# Mutating a nanobody against a Clostridium PRD domain-containing protein

The target is a PRD domain-containing protein from Clostridium, possibly a single domain of it.

Target sequence: METKETAFIVDKFFLTLKEEFNINLSAKPDNRYKLILYVAPMINRLKYMHCIPNSIDKKIIETYKTEFKMAIELKYIIKEKLKLDIKMIDLAYIAMHLVSMCGLWKYKFNTIIVCDYDESILSFIKDKIKDCFGEKLKITRFYDYQEFMYEEKEKLKEVELIITTSTIADITDIPFIRINPEIEQNDLDMIKEYLDTYKRR

Starting nanobody (numbered sequentially, not by an antibody scheme): QVKLEESGGGLVQAGGSLRLSCAASGSISSIVLSGWFRQAPGKEREFVADILDDTSKTYYADSVKGRFTIYRDNYKNTVYLQMNSLKPEDTAVYYCNAFDLDTVEEYWGQGTQVTVSS

The predicted pose of the binder on its target:
Amino acid sequence: METKETAFIVDKFFLTLKEEFNINLSAKPDNRYKLILYVAPMINRLKYMHCIPNSIDKKIIETYKTEFKMAIELKYIIKEKLKLDIKMIDLAYIAMHLVSMCGLWKYKFNTIIVCDYDESILSFIKDKIKDCFGEKLKITRFYDYQEFMYEEKEKLKEVELIITTSTIADITDIPFIRINPEIEQNDLDMIKEYLDTYKRR
Amino acid sequence: QVKLEESGGGLVQAGGSLRLSCAASGSISSIVLSGWFRQAPGKEREFVADILDDTSKTYYADSVKGRFTIYRDNYKNTVYLQMNSLKPEDTAVYYCNAFDLDTVEEYWGQGTQVTVSS
């Protein structure tokens, strides 16, 4: 059974996230209970300061910075209601738990397509990739090989994945997956495996 | 690599005012929370005030509410603590700190002495 105090803190936190970050965690009832189950023991630990050592996976924090900023809002709520001084390392652990609750906060791979075939084939590739993977990747631009070869590196710095019908290994360090223009099942399986493996870290 | 430099401390009579400054330099784009703590001789360091860099939301210890104001100048990368109606009990070394989201580390200044005489 949660305490009334912990439940109040969690409800105020969810309201703050809705107002400041436009995120509605209370839309899934389990999120409230999961967070109460975490926060109640955390409050008890703050009195004894037996926190887990400072070994935090910086890769997770770098990927989910928004959840970390959300956790900082809980710092103010707990200071106001309980007068407890939450350490910043404790906020990092809260952020990691928020990542778990939020289900990897709508991350989409920033993706471009490199295709040397005509517009009919490009349109088929666009539609198929969007149909199969539109919830996990965002296609921001389409290139033929020559356009891609001469594109400024600065414009490509936020690109995380290239789907290509051409061999481009010698001209880019950006991760890429080469597909057939007909898009065979093996092509789809390679893309799916890449997206799932990154999420499983 | 964040460097914090405090200034503005000194000797002041009770009822007076001081403004502390904390200038941040280095790789500061990932600083998300800045604040002030203080430590009197023989006592533990205690929280005074903090400010969220993204939203300017502030929080104060009860002992300073209504007398102290924290605010930020984003163009100067400087956090200020305006201290009014100072009391001898406010005598302490004041430290600014900042939290860097990318390194998951707190940074502290060297401290500036504030002395409030009767």

All structures and binding outcomes here are computed predictions, not measurements.

## 1. T55S/S56G/D100S

Q: The binder's T55 and S56 (CDR2) and D100 (CDR3) make no steady target contact. Is T55S/S56G/D100S predicted to bind better or worse than the starting design?

A: Neither; about the same. The new residues don't engage the target either, which may explain the tie. Binder V104 gains packing on target K58, while binder L33 leaves target M88. The start remains the working design.

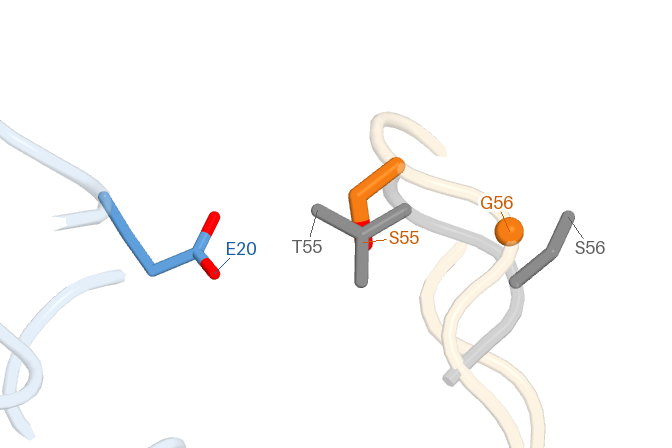
T55S/S56G near target E20, with old side chains gray, new ones orange and target residues blue. Only one of the repeated predictions is pictured each time, with dashes for its possible hydrogen bonds; the description keeps to bonds found in a majority of the models.

## 2. V32Q/D50I

Q: V32 (CDR1) has no steady contact, and D50 (CDR2) hydrogen-bonds to target Y76. Would V32Q/D50I be expected to outcompete the working design?

A: No, it would plausibly lose, and the model cannot place it reliably. Isoleucine's side chain cannot hydrogen-bond, a possible cause, though V32Q may contribute.

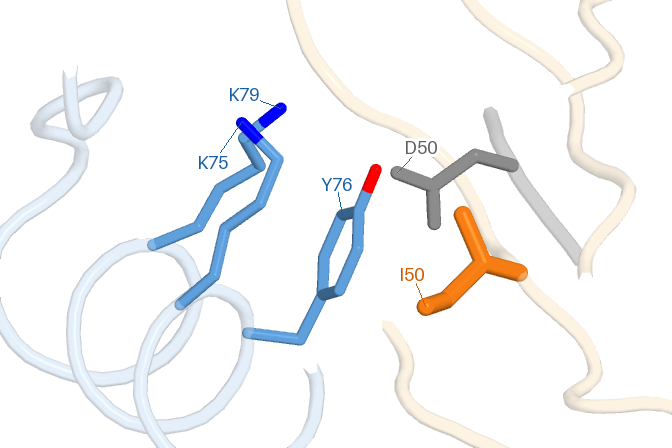
D50I with target K75, Y76 and K79.

## 3. T55S/D100S/E106D

Q: T55 and D100 lack steady contacts, while E106 (CDR3) packs against target M88. How does T55S/D100S/E106D change predicted binding?

A: It boosts binding, and this becomes the working design. The serines make no steady contact and the shorter D106 only grazes M88, but the pose shifts. Binder V32 now packs on target K69, framework F47 meets target Y76, and binder D53 forms a salt bridge with target K65. Binder L33 loses target M88.

Both serines appeared in the tied first candidate, which hints at E106D, although that candidate also carried S56G.

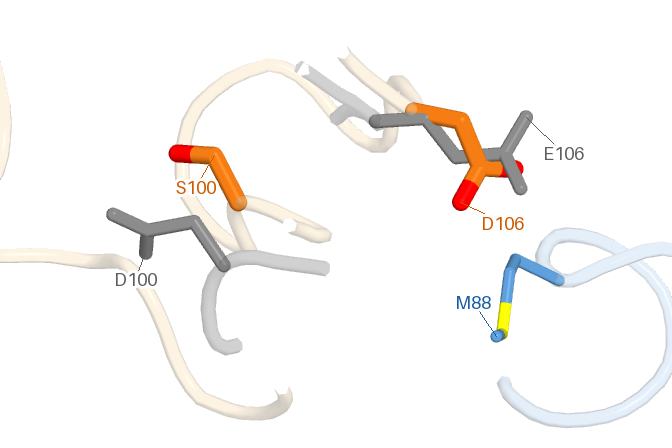
E106D/D100S with target M88.

## 4. D50E/L52H/F99Y

Q: D50 now forms a salt bridge with target K75, besides hydrogen-bonding to and packing on Y76. L52 (CDR2) rests on target K69, and F99 (CDR3) on target F68 and M88. Which word fits predicted binding for D50E/L52H/F99Y: stronger or weaker?

A: Weaker. E50 keeps both polar bonds but stops packing on Y76. H52 still meets K69, and Y99 keeps M88 but trades F68 for K75. Lost packing against two aromatic rings may be the cost.

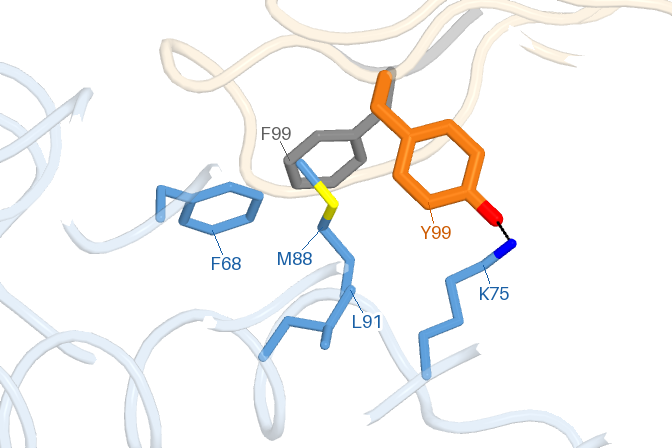
F99Y with target F68, K75, M88 and L91.

## 5. D50I/V104Y

Q: D50 holds target K75 and Y76, and V104 (CDR3) packs on target K58 and I89. What does D50I/V104Y do to predicted binding?

A: Binding becomes far weaker, with no dependable pose. Isoleucine again removes the carboxylate, and tyrosine may be too large for the valine's niche.

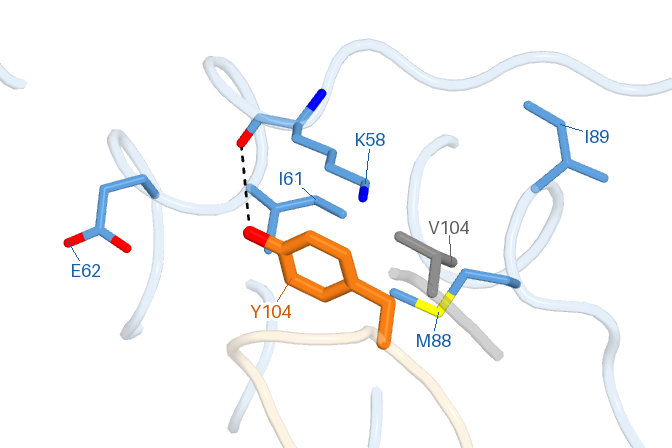
V104Y with target K58, I61, E62, M88 and I89.

## 6. S30H/Y59D

Q: S30 (CDR1) just brushes target E62. Y59 (CDR2) lies across target I72, E73 and Y76 and hydrogen-bonds to E73. Would S30H/Y59D be predicted to bind more weakly or more strongly?

A: More weakly, most likely. H30 packs on and hydrogen-bonds to E62, while D59 keeps Y76 and pairs with target K79. However, the I72 and E73 contacts vanish, and binder F47 and D50 stop packing on Y76. The new polar bonds apparently cannot replace a broad aromatic ring.

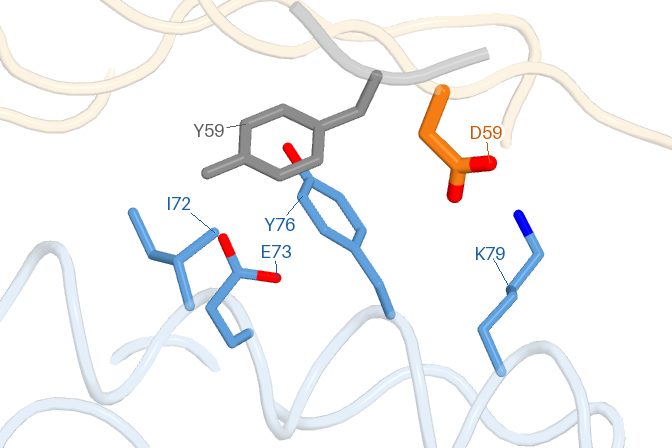
Y59D with target I72, E73, Y76 and K79.

## 7. L33F/D50T

Q: L33 (CDR1) packs on target I72, and D50 engages target K75 and Y76. Should L33F/D50T bind better or worse in the model?

A: Far worse, and no trustworthy pose emerges. Threonine can hydrogen-bond but has no charge to offer K75, and phenylalanine may crowd I72.

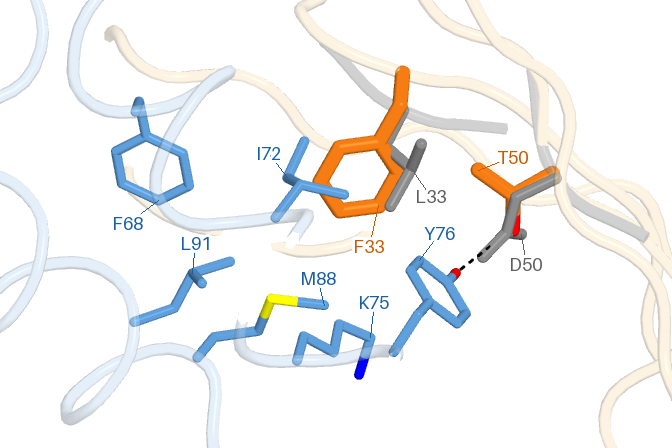
L33F/D50T with target F68, I72, K75, Y76, M88 and L91.

## 8. L101A/D102Q

Q: In CDR3, L101 packs on target K65 and F68, while D102 sits near the like-charged target E62. Is L101A/D102Q expected to outcompete the working design?

A: No, it would plausibly lose. Q102 removes the repulsion and packs on E62, but A101 only skims target K58 and I61, and binder V32 leaves target K69. Position 101 may need a longer side chain.

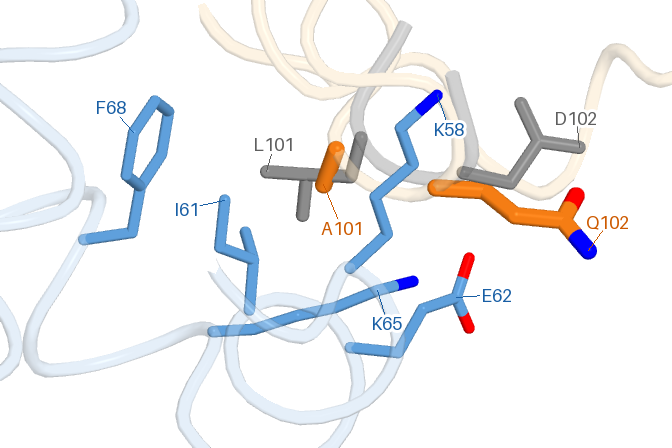
L101A/D102Q with target K58, I61, E62, K65 and F68.

## 9. K57T/D102H

Q: Binder K57 (CDR2) forms salt bridges with target E20 and E73, and D102 lies near target E62. How does K57T/D102H alter predicted binding?

A: It erodes binding. H102 hydrogen-bonds to E62, but T57 makes no steady contact, and binder L52 and D54 both let go of target K69. Those CDR2 losses probably outweigh the new bond.

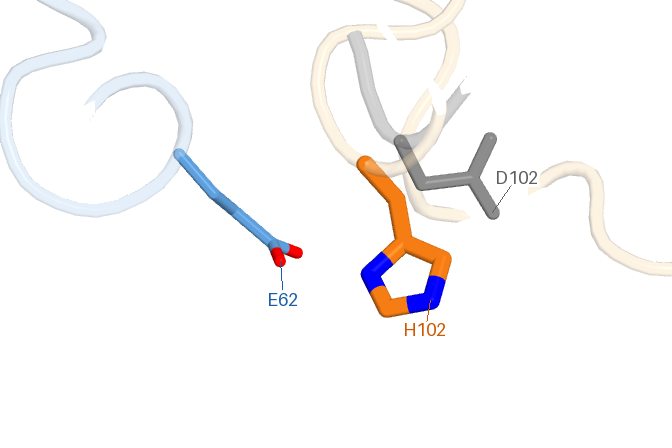
D102H with target E62.

## 10. L52I/F99Y

Q: L52 rests on target K69, and F99 on target F68 and M88. Is predicted binding stronger or weaker with L52I/F99Y?

A: Much weaker, with an uncertain pose. Both changes look conservative, but isoleucine branches closer to the backbone and tyrosine adds a hydroxyl at a hydrophobic contact. Either could disturb a close fit.

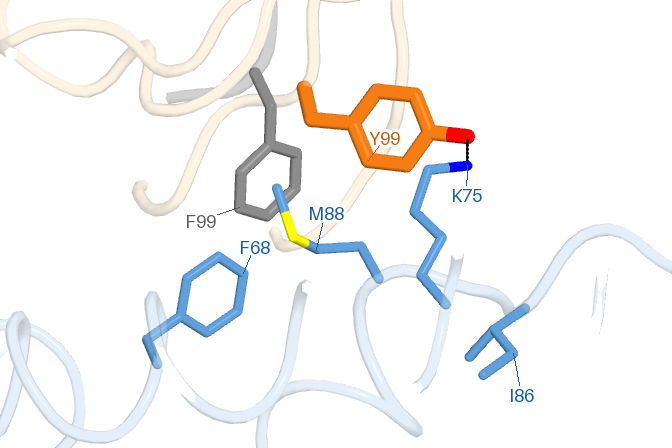
F99Y with target F68, K75, I86 and M88.

## 11. Y59L/D102W

Q: Y59 spans target I72, E73 and Y76, and D102 neighbors target E62. What is the predicted consequence of Y59L/D102W?

A: Binding becomes far weaker, and the model settles on no pose. Leucine lacks both tyrosine's flat ring and its hydroxyl, and tryptophan's bulk may add to the trouble.

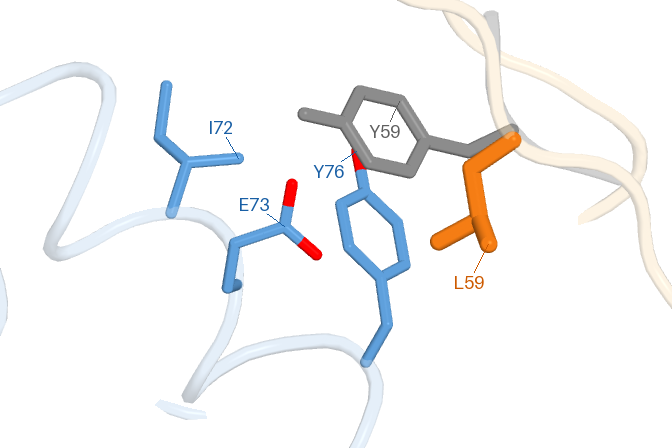
Y59L, laid onto the earlier design's pose, with target I72, E73 and Y76.

## 12. S30Y/D53P

Q: S30 lightly touches target E62, and D53 (CDR2) forms salt bridges with target K65 and K69. Is S30Y/D53P expected to bind more weakly or more strongly?

A: Far more weakly, most likely, with no reliable placement. Proline removes a charge this pose uses and may distort the loop, while tyrosine may not fit at position 30.

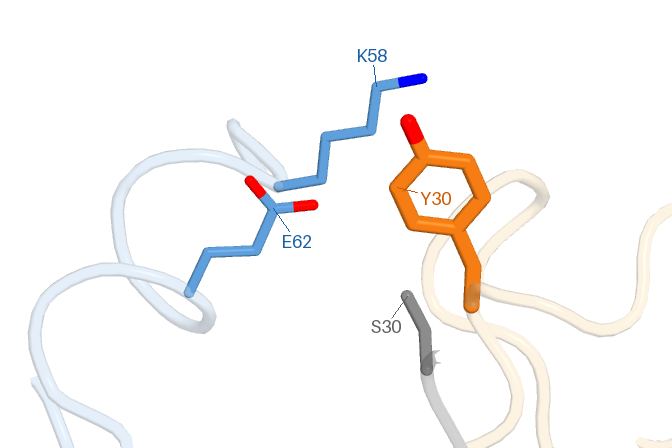
S30Y with target K58 and E62.

## 13. L33R/D50S/K57Q

Q: L33 touches target I72, D50 holds target K75 and Y76, and K57 pairs with target E20 and E73. Is L33R/D50S/K57Q predicted to bind better or worse?

A: Far worse, without a credible pose. Two salt-bridging charges disappear, and arginine puts a positive charge by hydrophobic I72. Any of these could be responsible.

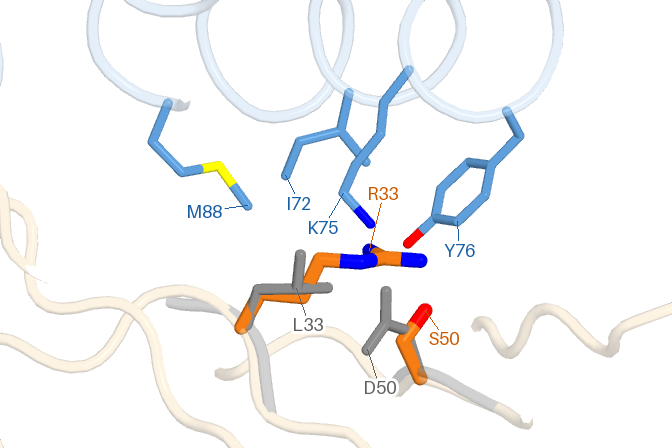
L33R/D50S, laid onto the earlier design's pose, with target I72, K75, Y76 and M88.

## 14. V32F/L101E

Q: V32 packs on target K65, F68 and K69, and L101 on the first two of these. Would V32F/L101E outcompete the working design in the model?

A: Plausibly not; they look evenly matched. F32 keeps the valine's partners and adds target I72 and M88. E101 leaves F68, packs on target I61 and forms a salt bridge with K65. Position 101 seems to tolerate charge, but the added contacts bring no net gain, so the working design stays.

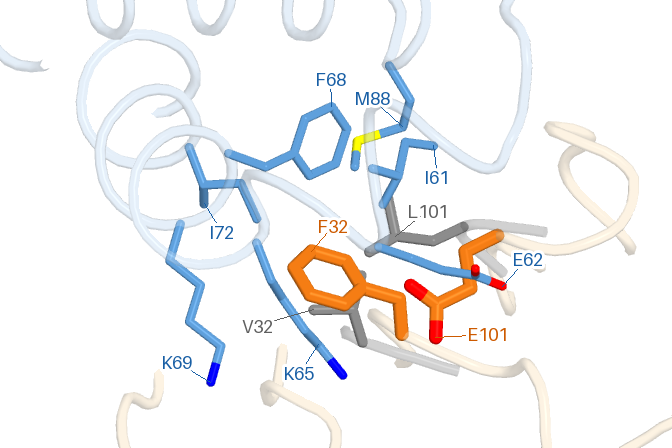
V32F/L101E with target I61, E62, K65, F68, K69, I72 and M88.

## 15. D50F/Y59L

Q: D50 and Y59 both contact target Y76, with polar bonds to target K75 and E73 respectively. How does D50F/Y59L affect predicted binding?

A: It erodes binding severely, leaving the pose unresolved. Neither new side chain can form polar bonds, and hydrophobic bulk seems a poor substitute here.

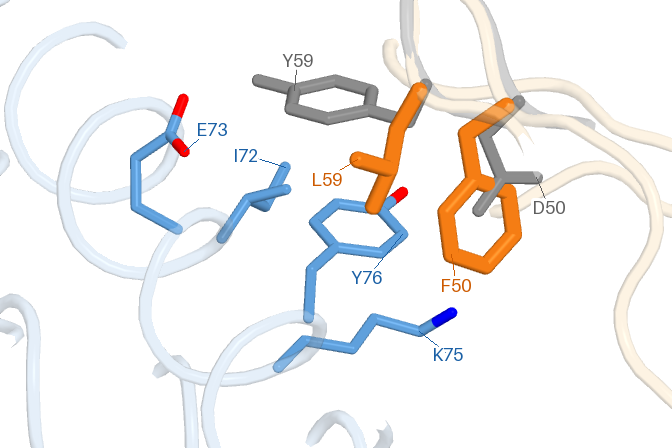
D50F/Y59L, laid onto the earlier design's pose, with target I72, E73, K75 and Y76.

## 16. K57L/F99W

Q: K57 pairs with target E20 and E73, and F99 sits against target F68 and M88. Stronger or weaker: which describes predicted binding for K57L/F99W?

A: Much weaker, with no convincing pose. Leucine cannot form salt bridges, and tryptophan may overfill the space at position 99.

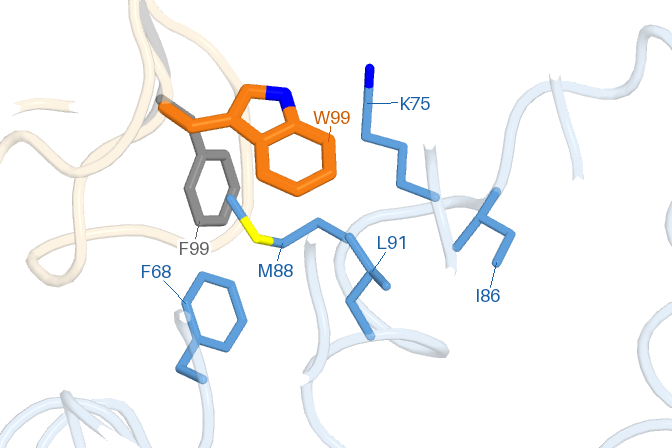
F99W with target F68, K75, I86, M88 and L91.

## 17. F99G/L101K

Q: F99 packs on target F68 and M88, and L101 on target K65 and F68. What follows for predicted binding from F99G/L101K?

A: Binding becomes stronger, and this is the new working design. G99 hardly reaches M88, while K101 packs on target I61 and forms a salt bridge with target E62.

The pose shifts too. Binder L33, F37 and F47 gain packing on target K75, D85 and K79 respectively. Binder V32 leaves target K65 and K69, and binder D53 loses its bridge to K65. Removing the ring may let the binder reseat, with lysine supplying both reach and complementary charge, but neither mutation is tested alone.

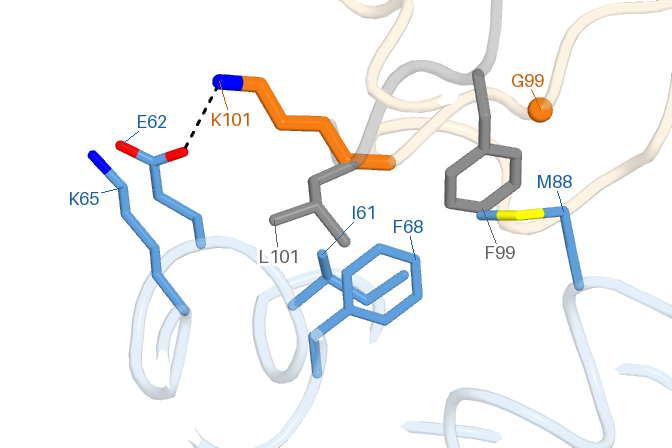
F99G/L101K with target I61, E62, K65, F68 and M88.

## 18. D53S/S56G

Q: In the shifted pose, D53 has no steady contact and S56 only grazes target K69. Would D53S/S56G be expected to bind more weakly or more strongly?

A: More strongly, most likely, and both mutations are kept. Neither new residue steadily touches the target, and binder L33 and D50 lose their hold on target K75. The contacts don't explain this gain.

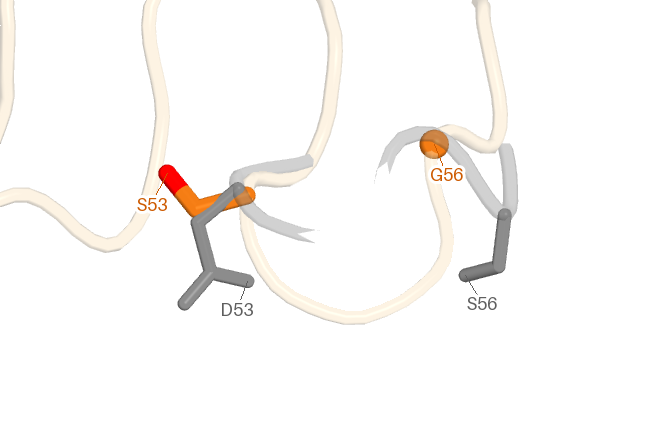
D53S/S56G, with the old binder laid onto the new pose and no target residue close enough to draw.

## What the target wants

The best design is candidate 18, carrying D53S/T55S/S56G/F99G/D100S/L101K/E106D. It is predicted to bind far better than the start, with a confidently modelled interface.

Final sequence: QVKLEESGGGLVQAGGSLRLSCAASGSISSIVLSGWFRQAPGKEREFVADILSDSGKTYYADSVKGRFTIYRDNYKNTVYLQMNSLKPEDTAVYYCNAGSKDTVEDYWGQGTQVTVSS

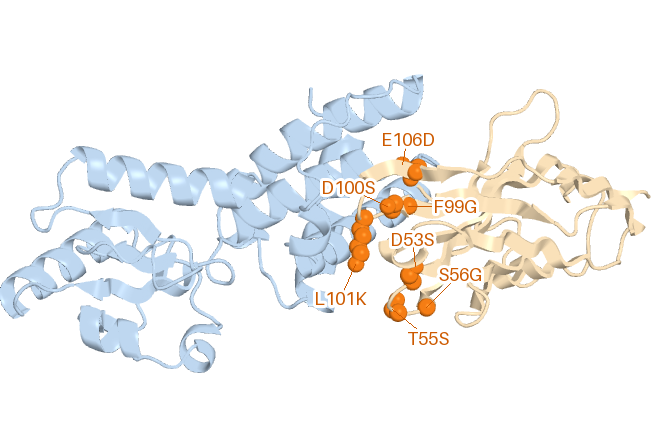
The final complex, target pale blue and binder pale orange, with side chains that differ from the start as orange spheres.

The predictions favor aspartate at binder position 50 and tyrosine at 59, both against target Y76. Every candidate replacing either fares worse, though always alongside other mutations. Nearby, they favor hydrophobic L52 on target I72 and acidic D54 paired with target K69. Binder V32 covers target F68 and M88, and the framework aromatics F37 and F47 pack on target D85 and K79.

In CDR3, the predictions favor glycine at 99 together with lysine at 101, which reaches target I61 and E62. Compact, hydrophobic V104 nestles among target I56, K58, I61, M88 and I89. Backbone hydrogen bonds link binder T103 and V104 to target N54, and T103 to target K58. The short D106 packs on target K87 and M88 and hydrogen-bonds to the M88 backbone.

With the same caution about combined mutations, the predictions disfavor larger rings at binder position 99, bulky residues at 30, 33 or 104, and proline at 53. Replacing binder K57 or D102 also accompanies losses in the earlier pose, although neither features among the final contacts. Overall, the predictions favor preserving the anchor on target Y76 and leaving CDR3 room to settle over simply adding contacts.